Sequence edits to a nanobody designed against a glutaredoxin domain

The binder covers a helical stretch and the neighbouring loops of a glutaredoxin domain-containing protein from unclassified Candidatus Aminicenantes. It is a 119-residue nanobody that meets this surface with both its CDR loops and its framework. No affinity was measured: all structures and outcomes here are computed predictions.

Target sequence: MDYLLFAYPNCNKCETLKKRLAETETAYAEYNLTQTQGKAKIREFINVIKRDDKGAIILPTLVAHTQGIVRAVINSAEEFDGWSKSRG

Starting nanobody: EVQLLESGGGLVQPGGSLRLSCAASGRPISDYDMAWFRQAPGKERELVSEIFDDGSTRYADSVKGRFTISRDNSKNTLYLQMNSLKPEDTAVYYCNAILYASGEVFVYWGQGTLVTVSS

The predicted pose of the binder on its target:
């Protein structure tokens, strides 16, 4: 299972999720959406990324995948906890 | 907020060419990362080409050398020049815009334009 994290700087929810990933020793690749590399990478997942009622992408977005096959799209530390338990 | 309207689709023979246009209103397209996607019947929507706000471009392997993405900021219009068309290029083509603003990311889609490549 591989994880891609899409985030902005100065995002409290993003930092909360990163802390949870660190506490569980979960490796992930971080993509900063202020940078072109992050913008290009998130577009690869445009069909699966969740949006709020104003059309904005919900951040943070953590994509769980196996070799490009999306298994989960996670938007909070609480969702990550639930996802981790259900994998068991 | 941006409104996107695609045009230029139609019926063309294999080996032919078409130029798709995506007219934008509401905000300058230079503020956006722009892309073309397509969806063939019974298939998932797939990325065809993209142009980032810095002007760099990317292409799906299936269209490299045949398709060219460009934009004209003075006309607020995105283009896709499609050459050497093949039956497998038959799809509804969609314009896509992504705005990165103040810690938010907004995604906009046009309604699509149909391209049919058939003898």
């Amino acid at each position: 299972m591989d994880y891609l994290l899409f985030a902005y700087p100065n995002c409290n929810k993003c930092e909360t999720l990163k802390k949870r990933l660190a506490e569980t020793e979960t490796a992930y690749a971080e993509y900063n959406l202020t940078q072109t590399q992050g913008k290009a990478k998130i577009r690869e997942f445009i069909n699966v990324i969740k949006r709020d009622d104003k059309g904005a992408i919900i951040l943070p977005t953590l994509v769980a995948h196996t070799q490009g096959i999306v298994r989960a799209v996670i938007n909070s530390a609480e969702e990550f906890d639930g996802w981790s338990k259900s994998r068991g | 907020e941006v409104q996107l309207l695609e045009s230029g689709g139609g019926l063309v023979q294999p080996g032919g060419s078409l130029r798709l246009s995506c007219a934008a209103s509401g905000r300058p397209i230079s503020d956006y990362d722009m892309a073309w996607f397509r969806q063939a019947p019974g298939k998932e929507r797939e990325l065809v080409s993209e142009i980032f706000d810095d002007g760099s471009t990317r292409y799906a392997d299936s269209v490299k050398g045949r398709f060219t993405i460009s934009r004209d900021n003075s006309k607020n219009t995105l283009y896709l020049q499609m050459n050497s068309l093949k039956p497998e290029d038959t799809a509804v083509y969609y314009c896509n815009a992504i705005l990165y603003a103040s810690g938010e990311v907004f995604v906009y889609w046009g309604q699509g334009t149909l391209v049919t490549v058939s003898s």

Numbering is sequential along each chain and follows no antibody scheme. Every edit is to the nanobody, and each round is compared with the working design, the best so far, which is initially the starting sequence.

Round 1 makes the edit V107->G in CDR3, where the valine rests against target I46, R51 and I57. This is predicted to impair binding, and the edit is dropped. The variant cannot be placed reliably on the target. Glycine probably leaves a hydrophobic gap and loosens the loop.

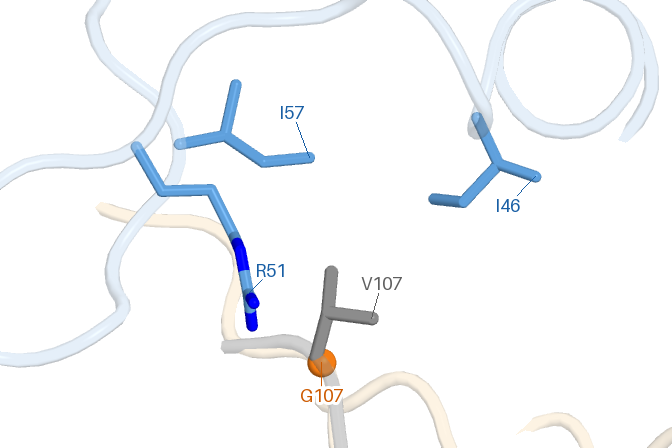
V107->G is laid onto the earlier design's pose beside target I46, R51 and I57, with the old side chain gray, the new residue orange and the target blue. Only one of the repeated predictions is pictured each time, with dashes for its possible hydrogen bonds; the text follows the consensus of the predictions, so the two can differ.

Round 2 tests V105->L in CDR3. The valine touches target Y8 and I57, and its backbone hydrogen-bonds with that of I57. Predicted affinity decreases, so valine stays. The binding geometry becomes uncertain; the β-branched valine may suit this backbone pairing better than the longer leucine.

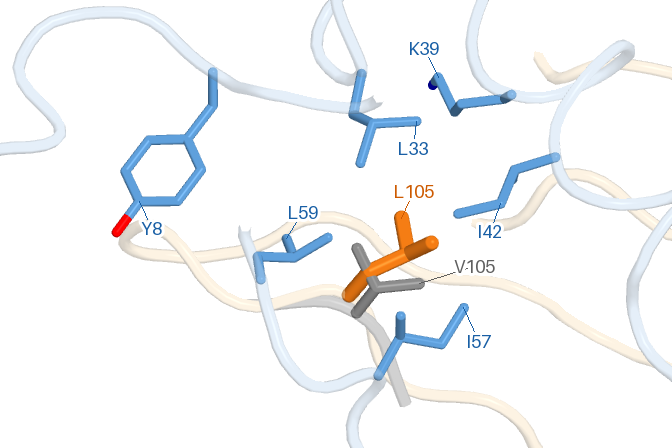
V105->L is shown near target Y8, I57 and L59.

Round 3 combines E50->D in CDR2 with F106->R in CDR3. E50 forms a salt bridge with target R43, and F106 lies against target A56. The pair is predicted to be neutral and is not adopted. D50 keeps the salt bridge, while R106 still touches A56 and hydrogen-bonds to the backbone of target K54. Preserving both original interactions may explain the tolerance.

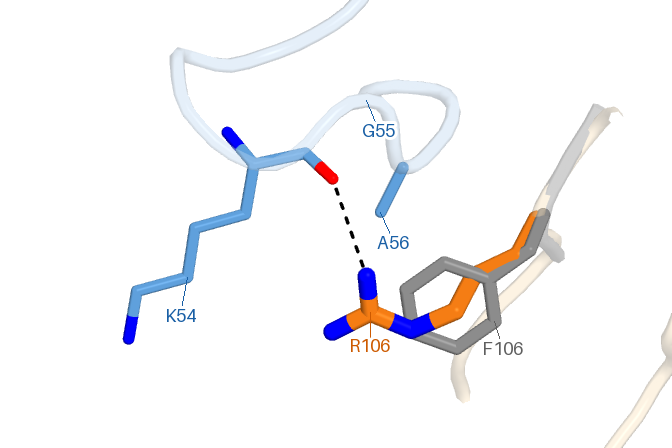
F106->R is shown with target K54, G55 and A56.

Round 4 brings together A35->S in CDR1, E50->R and V107->R. A35 touches target R43, E50 pairs with its charge, and V107 contacts target I46, R51 and I57. By the model, this variant is far less likely to bind, and it is discarded. No dependable complex emerges. The new arginines would each face a target arginine, so repulsion is plausible, though the edits cannot be judged separately.

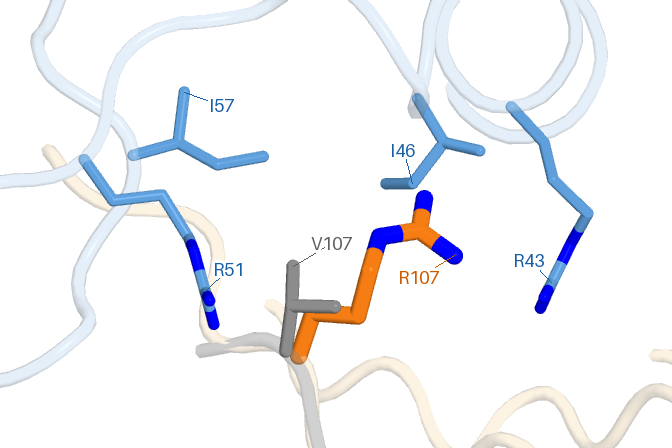
V107->R is laid onto the earlier design's pose with target R43, I46, R51 and I57.

In round 5, V107->I alters the residue lying against target I46, R51 and I57. Predicted affinity is essentially unchanged, and valine is retained. Isoleucine keeps the same neighbours and adds a backbone hydrogen bond to R51. Either branched hydrophobic side chain seems to fill the site adequately.

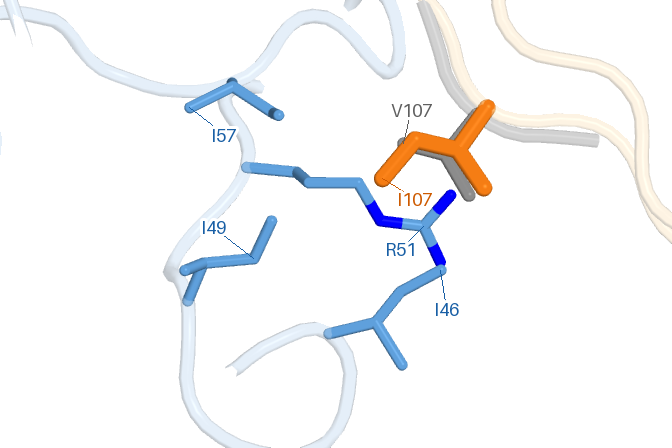
V107->I is shown among target I46, I49, R51 and I57.

Round 6 introduces I98->K in CDR3, at an isoleucine that leans on target R43. The edit is predicted to be strongly deleterious and is rejected. The model finds no convincing way to dock the variant. Lysine probably puts a positive charge beside the arginine while removing a nonpolar surface from it.

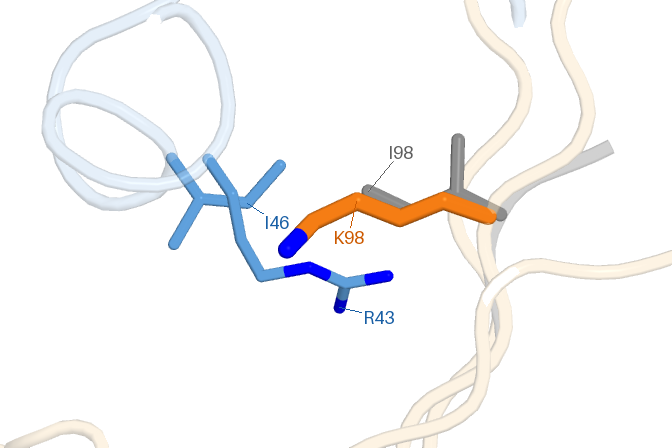
I98->K is laid onto the earlier design's pose near target R43 and I46.

Round 7 applies G103->N, V105->L and F106->Y, all in CDR3. G103 grazes target Y8 and L59, V105 contacts target Y8 and I57, and F106 meets target A56. Together they are predicted to impair binding, and none is kept. The pose is again unresolved. V105->L has a similar effect alone, so it could account for the result.

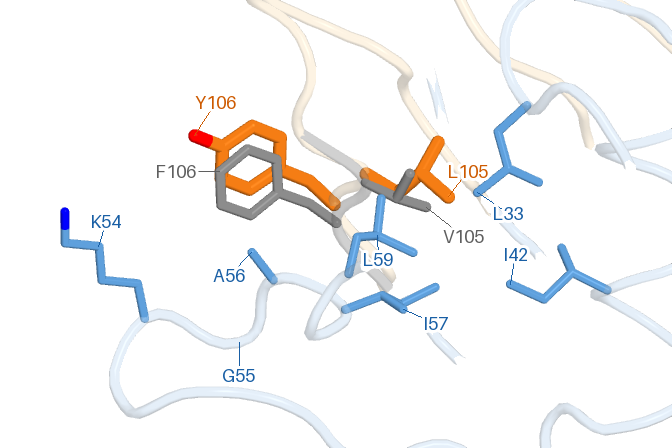
V105->L and F106->Y are shown with target K54, G55, A56, I57 and L59.

Round 8 examines Y100->F in CDR3, where the tyrosine lies along target K39. Predicted affinity increases, and the variant becomes the working design. Phenylalanine keeps the K39 contact and also reaches target L33 and I42. Without its hydroxyl, the ring probably settles better among these nonpolar side chains and the hydrocarbon stem of the lysine.

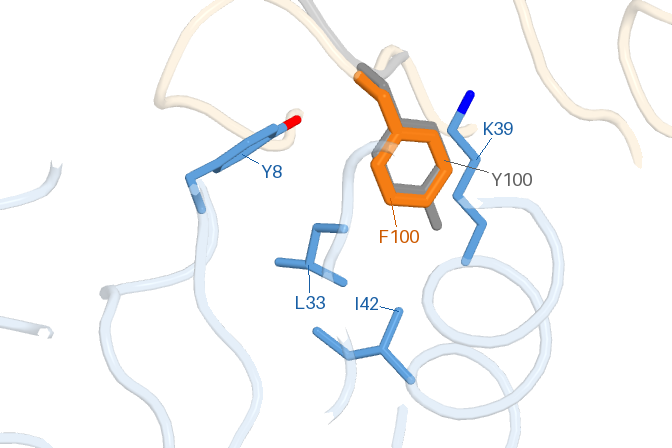
Y100->F is shown with target Y8, L33, K39 and I42.

Round 9 makes three CDR3 edits: N96->I, A101->G and V105->P. N96 hydrogen-bonds to target R43, the A101 backbone to target Y8, and the V105 backbone to target I57. The set is predicted to impair binding severely and is abandoned. No trustworthy pose remains. Isoleucine cannot replace the asparagine's hydrogen bond, proline lacks a backbone NH, and glycine adds flexibility; any of these may contribute.

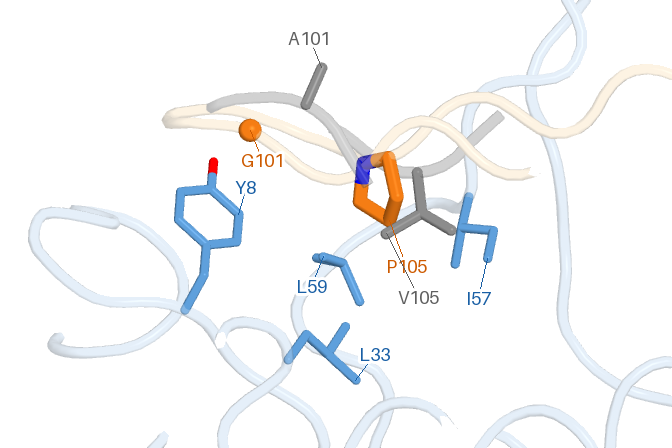
V105->P and A101->G are shown near target Y8, L33, I57 and L59.

Round 10 turns to CDR1 with Y32->L, at a residue with no persistent target contact. The edit is predicted to be neutral, and tyrosine stays. Leucine also remains clear of the target, which probably explains the indifference. Elsewhere, a salt bridge from nanobody D53 to target K39, present at the start, reappears.

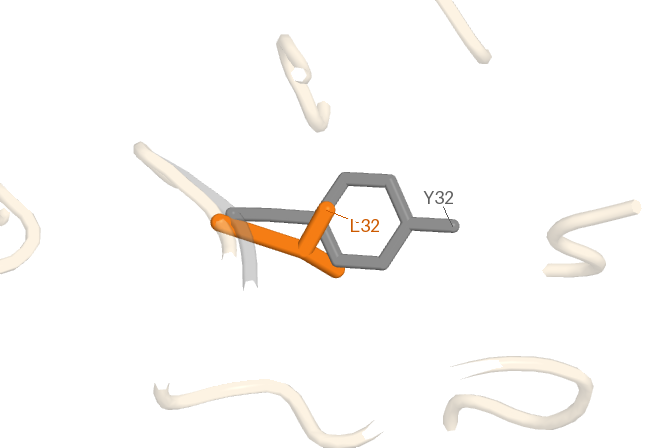
Y32->L is shown, with no target residue close enough to be drawn.

Round 11 joins R58->Y in CDR2 to E104->L and V105->W in CDR3. R58 brushes target A40, the E104 backbone hydrogen-bonds to target Y8, and V105 pairs with target I57. Predicted affinity decreases sharply, leaving the working design as it is. The variant's placement is unreliable. Tryptophan may be too bulky where even leucine is unfavourable, although the other edits could share the blame.

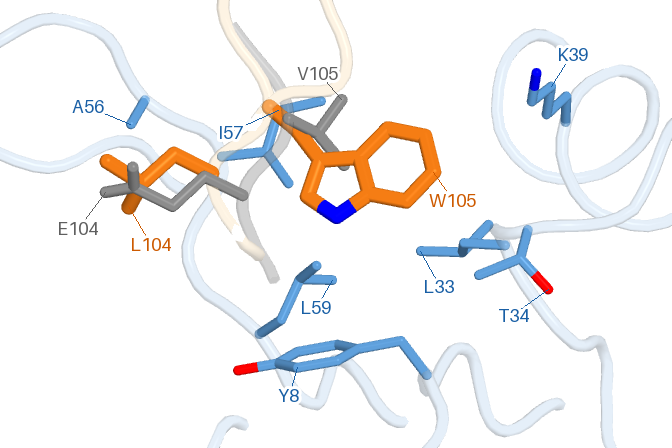
V105->W and E104->L are shown near target Y8, L33, K39, I57 and L59.

Round 12 pairs M34->V in CDR1 with F106->L. M34 has only marginal contact with target R43, and F106 rests on target A56. The combination is predicted to be beneficial, and both edits are carried forward. The new residues keep those same contacts. Nanobody R58 gains a salt bridge to target E44 and a hydrogen bond to the target A40 backbone, and the D53 bridge to K39 is regained, while V107 loses a backbone hydrogen bond to target G55. A small repositioning may be responsible, but neither edit can be credited individually.

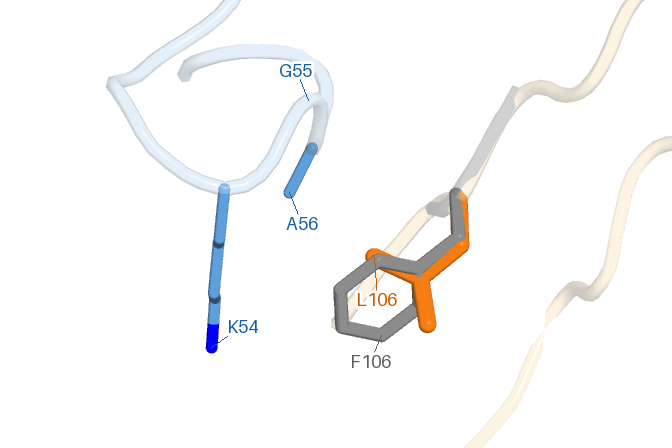
F106->L is shown beside target K54, G55 and A56.

In round 13, N96->Y replaces the asparagine that hydrogen-bonds to target R43. The model rates the variant much less likely to bind, so asparagine remains. There is no credible pose to inspect. A large ring probably crowds the space around R43 and disrupts the hydrogen bond.

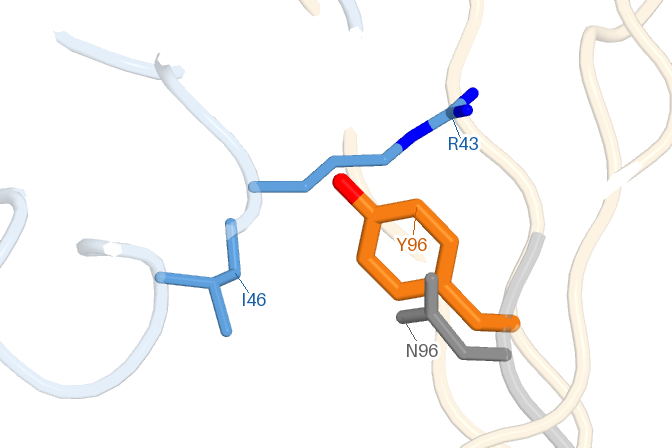
N96->Y is shown with target R43 and I46.

Round 14 comprises V34->M, S56->G in CDR2, and F100->Y. V34 skims target R43, S56 has no lasting target contact, and F100 now lies against target K39 and I42. The edits are predicted to be deleterious and are set aside. M34 and G56 engage the target as little as their predecessors, while Y100 touches target L33 and K39 but loses I42. That loss fits round 8, though the other edits may also matter.

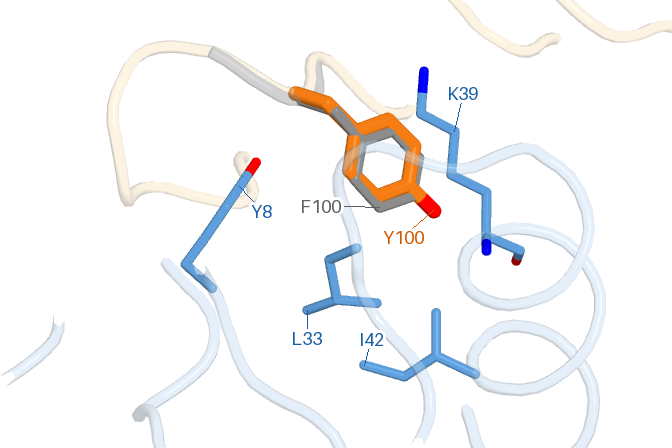
F100->Y is shown with target Y8, L33, K39 and I42.

Round 15 tries S102->G at a CDR3 residue that makes no steady contact with the target. Predicted affinity stays about level, and the edit is not taken up. Glycine only glances against target Y8, suggesting that this position contributes little directly.

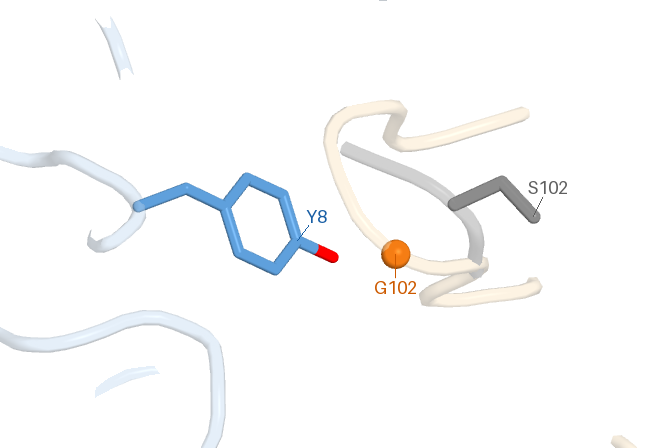
S102->G is shown near target Y8.

Round 16 makes the edit E50->Q, at the glutamate that forms a salt bridge with target R43. Binding is predicted to be impaired, and glutamate is kept. Glutamine still touches R43, but the salt bridge disappears, as does the hydrogen bond from nanobody R58 to target A40. Since glutamine is similar in size and aspartate is tolerated in round 3, the negative charge appears to be what counts.

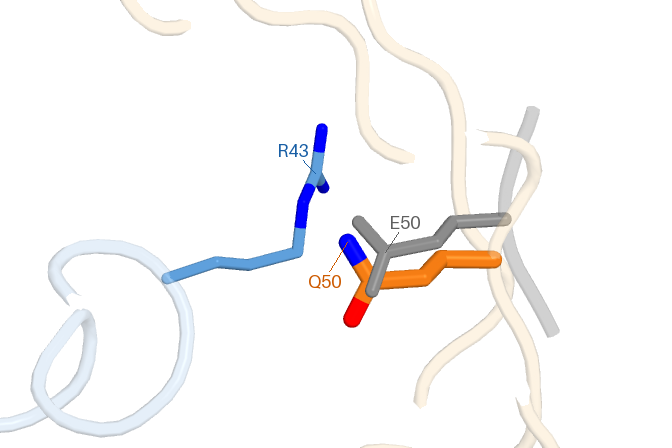
E50->Q is shown beside target R43.

Round 17 tests I98->L, at the isoleucine lying against target R43. This variant is more likely to bind, by the model, and becomes the working design. Leucine touches the same residue, so the contacts do not explain the gain. Its different branching may fit the arginine more closely while keeping the site uncharged.

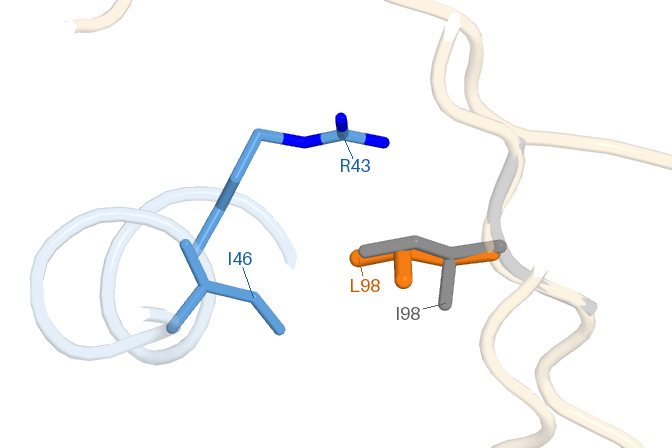
I98->L is shown with target R43 and I46.

Round 18 combines D53->S and S56->G in CDR2 with S102->R in CDR3. D53 forms a salt bridge with target K39, whereas neither serine has a stable target contact. The set is predicted to improve binding, and all three edits are adopted. S53 only grazes K39, G56 and R102 stay off the target, and nanobody R58 comes close to the like charge of target R43. These contacts offer no explanation, but they suggest that the K39 salt bridge is dispensable.

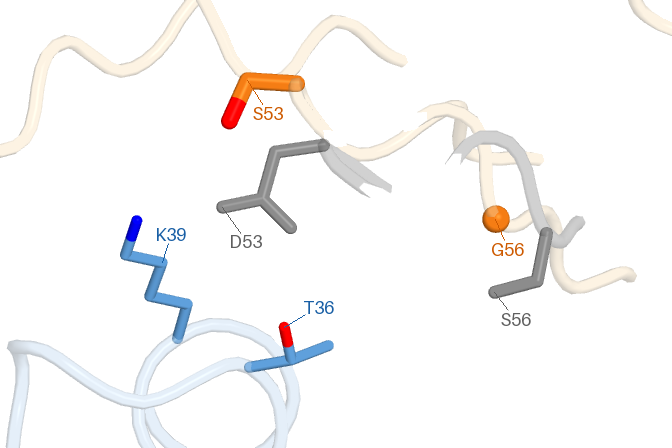
D53->S and S56->G are shown near target T36 and K39.

The round 18 variant is the best design overall. It carries M34->V, D53->S, S56->G, I98->L, Y100->F, S102->R and F106->L. Its interface is modelled with confidence, and its predicted binding is much better than that of the starting nanobody.

Final nanobody: EVQLLESGGGLVQPGGSLRLSCAASGRPISDYDVAWFRQAPGKERELVSEIFSDGGTRYADSVKGRFTISRDNSKNTLYLQMNSLKPEDTAVYYCNALLFARGEVLVYWGQGTLVTVSS

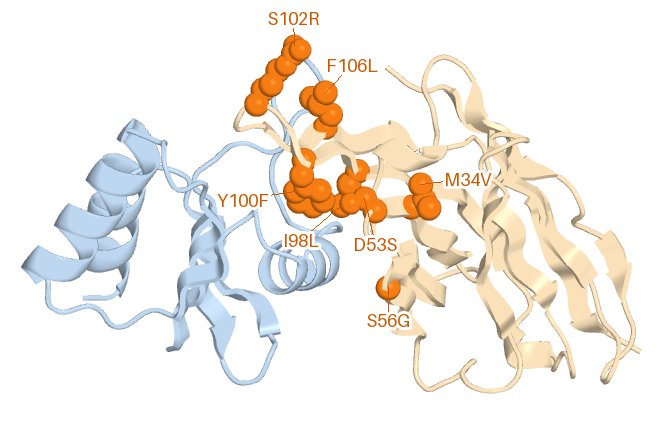
The whole final complex is shown with the target pale blue, the nanobody pale orange and the side chains that differ from the start as orange spheres.

The predictions favour a binder built around target R43. They call for a negative charge at nanobody position 50, a compact hydrogen-bonding asparagine at 96 and an aliphatic residue at 98, with leucine preferred to isoleucine. Nanobody D33, A35 and F37 complete the arginine's surroundings. Nearby, nanobody R58 pairs with target E44, and framework F37 and W109 cover target I46, though none of these is tested alone.

The rest of CDR3 is favoured when it offers well-fitted nonpolar side chains: phenylalanine at 100 against target L33, K39 and I42, valine at 105 with its backbone paired to target I57, and valine or isoleucine at 107 against target I46, R51 and I57. Nanobody positions 32, 102 and 106 appear more permissive. The predictions argue against losing the charge at 50, adding one that is positive at 98, placing a bulky ring at 96, restoring the hydroxyl at 100, enlarging the valine at 105 or removing the side chain at 107.